Mutations in a minibinder against UPF0231 protein VSAL_I2591

The target was UPF0231 protein VSAL_I2591 from Aliivibrio salmonicida.

Target sequence: MDYEFKKNTLDGTYHANFSMGHEAMGRWLVEDVAKDTELLAELYKQIAAVKNTQDEWKLSGKVMTLVLTDQEVIVQENALFENSEEEFEEDIHIYDDECISVCGLEDFETMLQSWEAFIRRF

Starting binder sequence: SEEILKKMEEAEGYVMYPPKKVREGDYIYTYYYIYDFNDNLLAYYVYEYDEKTKKEKYLYIGQ

Here is the predicted structure of the unmutated complex.
């Protein structure tokens, strides 16, 4: 999982470009985490709590759901589960790179640390 | 350097992650580049990490 962050120097808005298959992670990071330092602290706490366990931690947002486990982190759009359960022959297009992102727990933690460092400096 | 900062605050552009890192002895220098919307380099921020003290500080802005 590779990523770029940008801050517009005039309007102060943040943008992120994530590698193919991880666009949903980028949208979640910019829109749901943003500059929420309390959420960042909770995320680090829960990352530590799931390490070397069989536990799962879930954060349901308005649009996106985050799932943490020791093995992987999943970000996905909430609307996928409401619509996809009724008709499955076309579900391949619903589960494309724009709707779900999966990465390792270590990569997720490194990404959050990079984001936190960037928003603190800029 | 203060002139550069004022120019930057008035110019339309963006600061970018990832930075460039350069090791010199016991120091790691981190360069954050700032571009205009035509992708021309406007300036860069420089941070210094001291591996002996484990402390990072902002050094300067350059062009």

All structures and binding changes described here were predicted by a computational model, and none were measured.

1. E12V was expected to leave binding about the same. This binder loop position lay against the target's L10 whether it held glutamate or valine, so the contact apparently did not depend on charge. A few contacts changed elsewhere with no net benefit, and the starting design was kept.

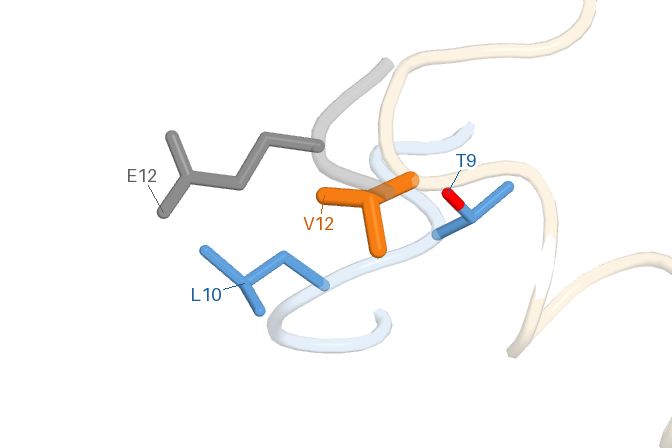
E12V beside target T9 and L10, with the old side chain gray, the new one orange and target residues blue. These views use one predicted model apiece and draw its polar contacts as dashes; the discussion ignores those that don't recur across predictions.

2. A43F was predicted to boost binding and gave the best design so far. Alanine, on the binder's fourth strand, had made no lasting target contact, whereas phenylalanine reached the target's F122, as did binder M8. The pose also shifted, and the backbone pairing with target T9 passed from binder G13 to E12. Covering the hydrophobic F122 ring probably helped, though that effect could not be separated from the shift.

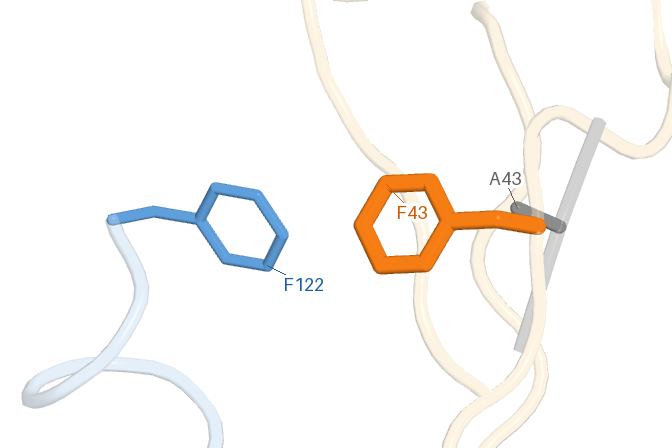
A43F and target F122, with the old binder laid onto the new pose.

3. With K21R, the modelled interaction got far weaker, and lysine stayed. From the binder's second strand, it had rested against target T110 and hydrogen-bonded to Q113. Arginine kept the positive charge but held neither contact, and the pose moved so that binder G13 again paired with target T9. The bulkier guanidinium group may have fitted poorly beside this target helix.

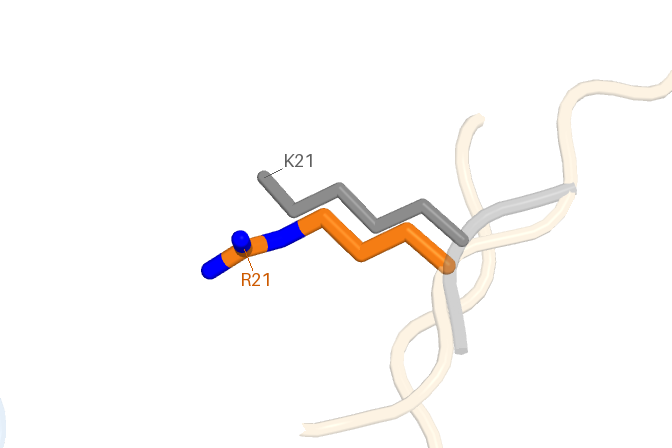
K21R, with the old binder overlaid on the new pose and no target residue near enough to draw.

4. P18K was expected to hurt and was dropped. The binder's loop proline had leaned on target Y3, while lysine only grazed E4, forming no steady salt bridge despite their opposite charges. Here too, the pose shifted and the pairing with target T9 reverted to binder G13. Either that movement or the lost Y3 contact could have been responsible.

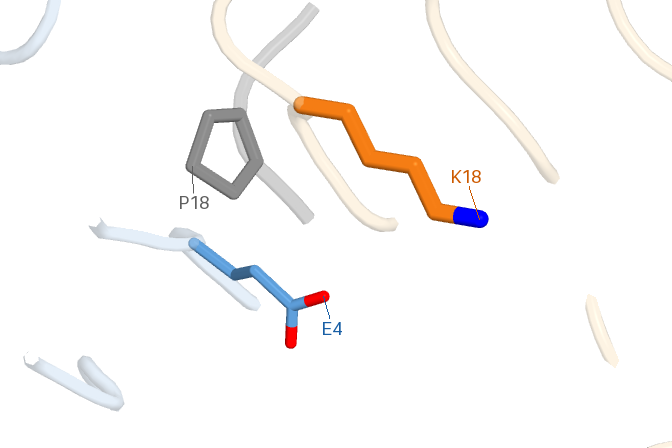
P18K near target E4, with the old binder superimposed on the new pose.

5. The G13Y variant was expected to be a far weaker binder and was set aside. Glycine, on the binder's first strand, had only brushed target K7, N8 and T9. Tyrosine lay against N8 and hydrogen-bonded to it, so the local contacts did not explain the loss. The strand may have needed glycine's small size or backbone freedom.

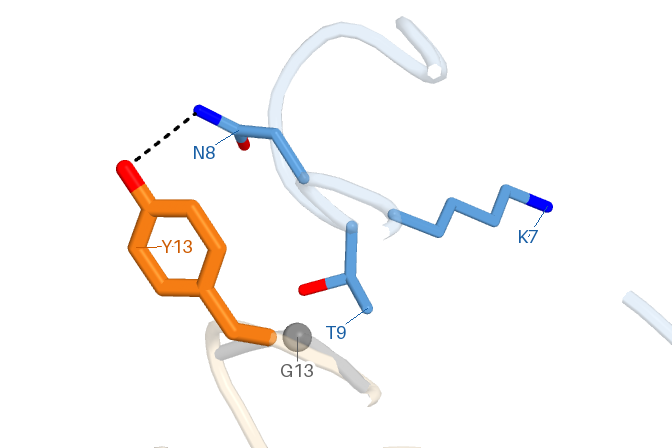
G13Y with target K7, N8 and T9.

6. G13S was predicted to diminish binding sharply, so glycine remained. Serine formed hydrogen bonds with target T9, but binder A11 lost its backbone hydrogen bond to that residue and E12 lost its backbone pairing. Binder M8 also left target F122. Even a small side chain seemed to disturb its neighbours more than its own bonds could repay.

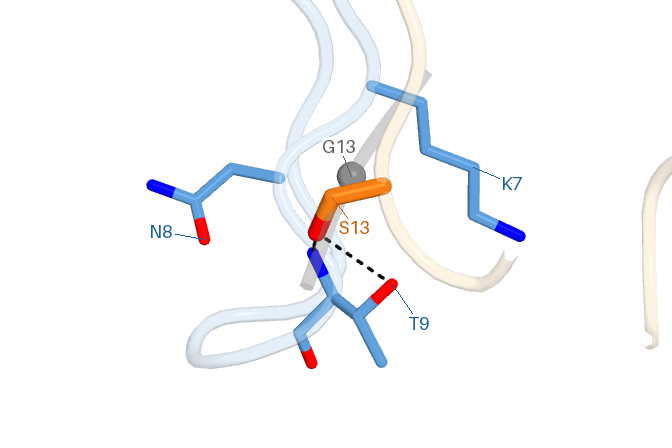
G13S alongside target K7, N8 and T9.

7. F43I left the modelled interaction essentially unchanged, and phenylalanine was retained. Isoleucine hardly reached target F122, but binder Y45 now touched that ring, and binder Y47 and Y58 hydrogen-bonded to target R121. Those gains may have offset the looser fit and the lost bond between binder K21 and target Q113.

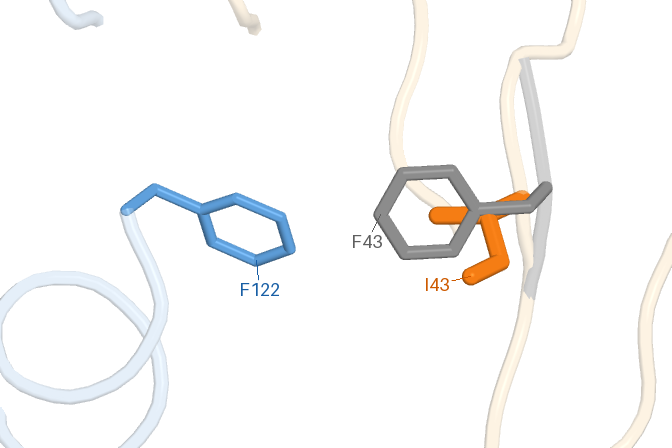
F43I next to target F122.

8. Y17R was expected to help slightly and joined A43F in the best design so far. Tyrosine, in the loop after the binder's first strand, had sat against target E4. Arginine preserved that contact and added a salt bridge, while binder V15 also came to touch E4. Pairing opposite charges was the likely source of the small gain.

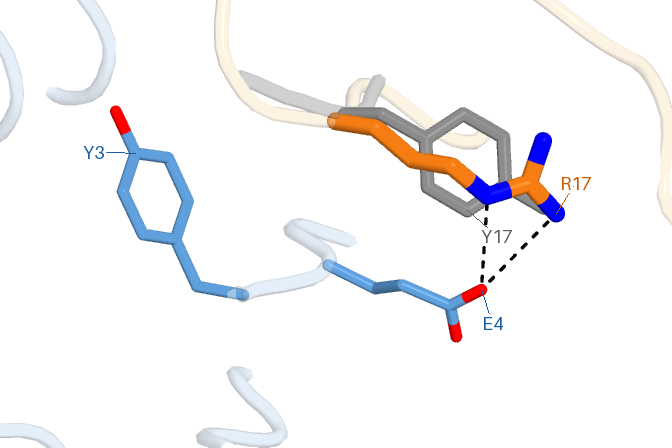
Y17R with target Y3 and E4.

9. The modelled interaction got weaker with Y14H, which was not kept. On the binder's first strand, tyrosine had paired its backbone with target K7 and nestled among K7, T9, F118 and F122. Histidine retained the backbone pairing but otherwise touched only F118. Its smaller, more polar ring probably covered this partly aromatic surface less well.

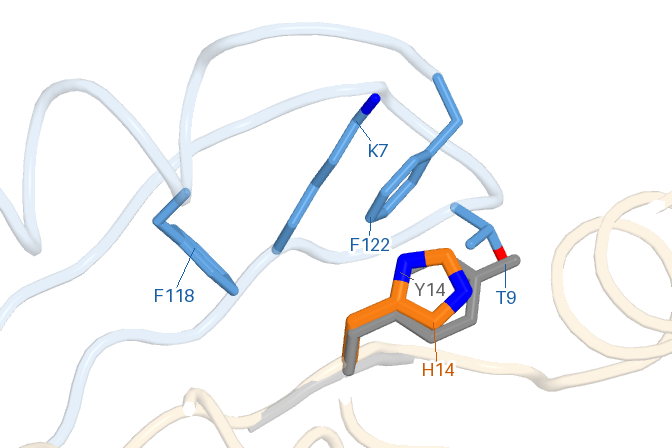
Y14H among target K7, T9, F118 and F122.

10. G13Q was expected to hurt badly and was discarded. Glutamine made only glancing contact with target K7. As with serine, binder A11 lost its bond to target T9, and binder M8 came away from target F122. Large predicted losses with three different side chains suggested that this position suited glycine specifically.

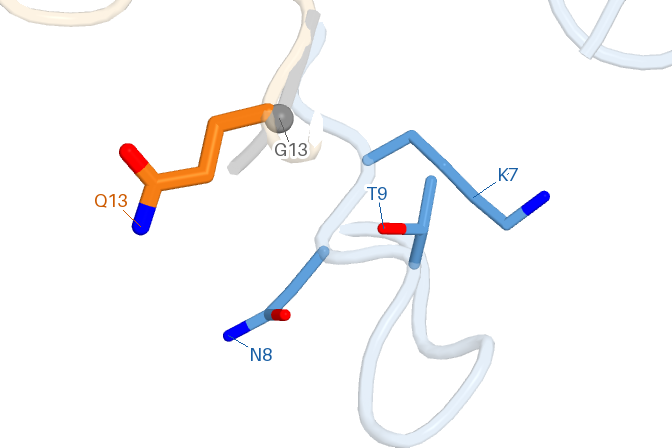
G13Q near target K7, N8 and T9.

11. Y14G was predicted to diminish binding, and tyrosine stayed. The backbone hydrogen bonding to target K7 survived, but the ring's contacts with K7, T9, F118 and F122 disappeared. Together with the histidine variant, this implied that binder position 14 contributed through its large side chain as well as through strand pairing.

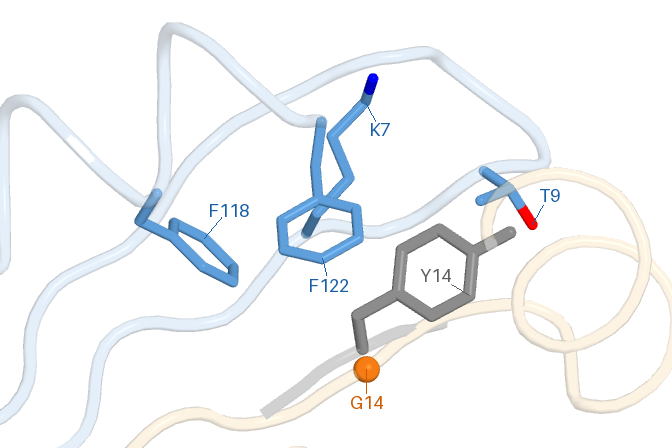
Y14G with target K7, T9, F118 and F122.

12. The Y45D variant was expected to be a far stronger binder and became the best design so far. Tyrosine, on the binder's fourth strand, had simply rested against target R121, whereas aspartate formed a salt bridge with it. Nearby binder F43 also gained contact with R121. A short acidic side chain plausibly matched the arginine's charge while leaving it room to lie against the phenylalanine.

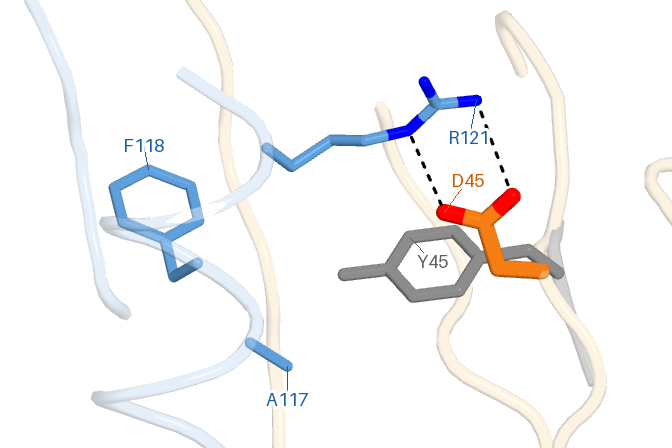
Y45D beside target A117, F118 and R121.

13. F43Q made the modelled interaction weaker and was not carried forward. Phenylalanine had touched both R121 and F122 of the target. Glutamine exchanged those contacts for a hydrogen bond to R121, and binder D45 lost its salt bridge. Since isoleucine had been tolerated, albeit before D45 was present, the position appeared to favor a sizeable hydrophobic residue.

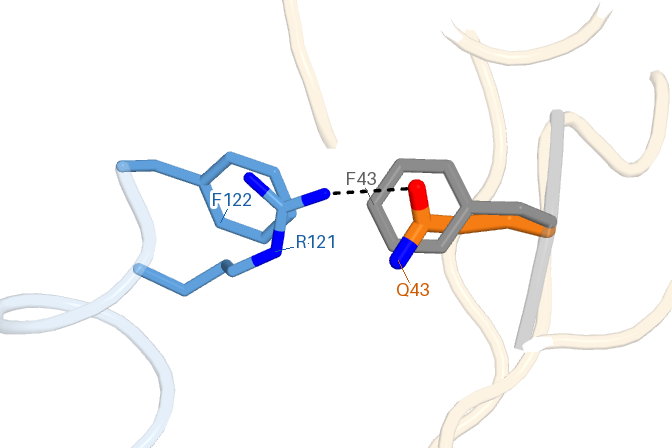
F43Q with target R121 and F122.

14. M16T was predicted to make little difference, so methionine was kept. Both residues paired the binder's first strand with the backbone of target F5 and touched F5 and F118. Threonine lost the contact with target S114, but apparently preserved enough of what mattered.

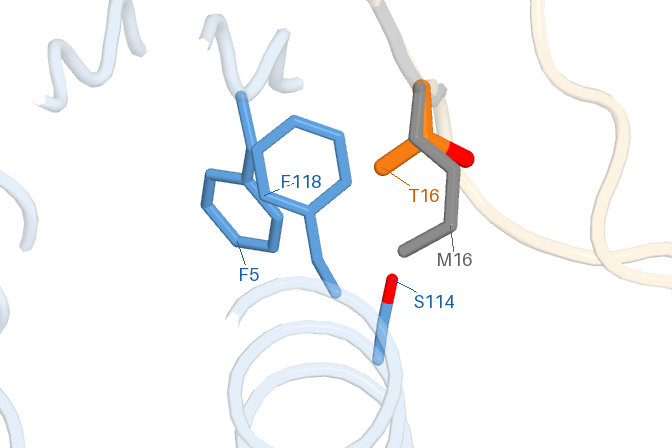
M16T near target F5, S114 and F118.

15. E56D was expected neither to help nor to hurt, and glutamate remained. On the binder's fifth strand, E56 had formed a salt bridge with target R121 in the starting design, but it no longer made lasting contact. Aspartate made none either, consistent with the neutral outcome.

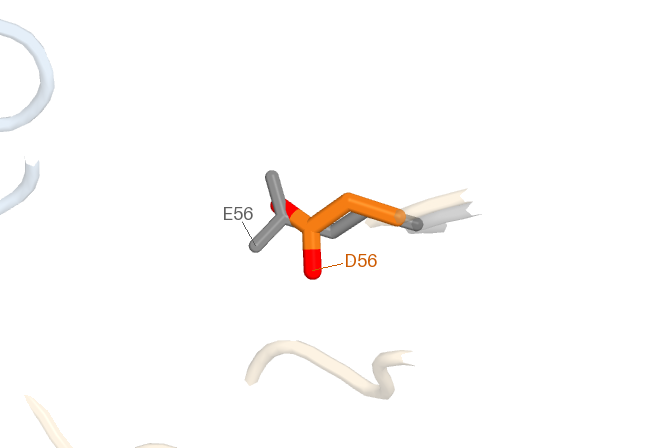
E56D, with no target residue close enough to show.

16. With P18S, the modelled interaction held roughly steady, and proline was retained. Serine stayed against target Y3 and hydrogen-bonded to its backbone through both main chain and side chain. Meanwhile, binder Y14 lost contact with target F118 and binder K21 lost its bond to target Q113, possibly cancelling the gain. Unlike lysine, both tolerated residues at this position maintained contact with Y3.

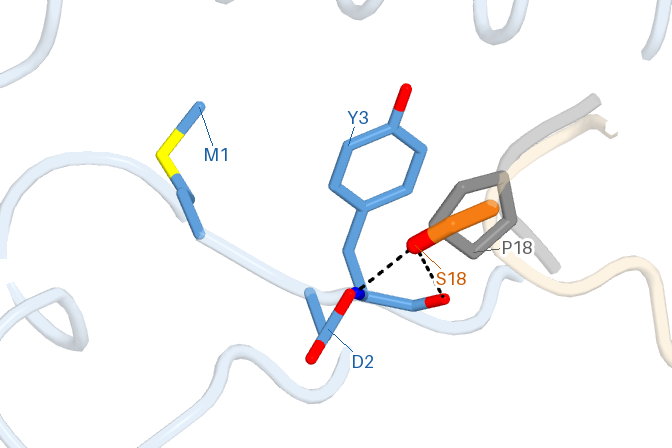
P18S alongside target M1, D2 and Y3.

The best design overall was variant 12, carrying A43F/Y17R/Y45D, and it was expected to be a far stronger binder than the starting design.

Final binder sequence: SEEILKKMEEAEGYVMRPPKKVREGDYIYTYYYIYDFNDNLLFYDVYEYDEKTKKEKYLYIGQ

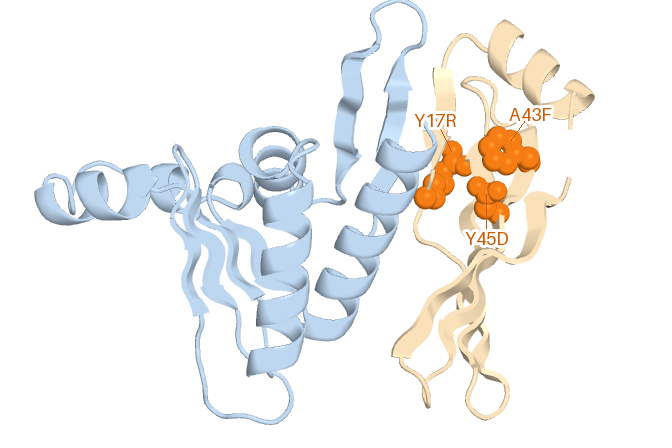
The final complex, with the target pale blue, the binder pale orange and the side chains of A43F/Y17R/Y45D as orange spheres.

For this target, the predictions favored a binder that paired its backbone with the target's strand and adjoining loop, with binder E12, Y14 and M16 opposite target T9, K7 and F5. They also favored covering target F118 and F122, using a large aromatic side chain at binder position 14 and a bulky hydrophobic one at 43. Around that core, complementary charges were preferred: aspartate at binder position 45, facing target R121, brought a large predicted gain, and arginine at 17, facing target E4, brought a slight one. Glycine was the preferred residue at binder position 13, lysine at 21 reached target T110 and Q113, and either proline or serine at 18 maintained contact with target Y3.

The predictions argued against adding a side chain at binder position 13, shrinking Y14, or placing lysine at 18, arginine at 21 or glutamine at 43. Binder positions 12, 16 and 56 each tolerated the one substitution tried. Extra hydrogen bonds alone were a poor guide to predicted binding, especially when they came at the expense of existing strand pairing or hydrophobic contact.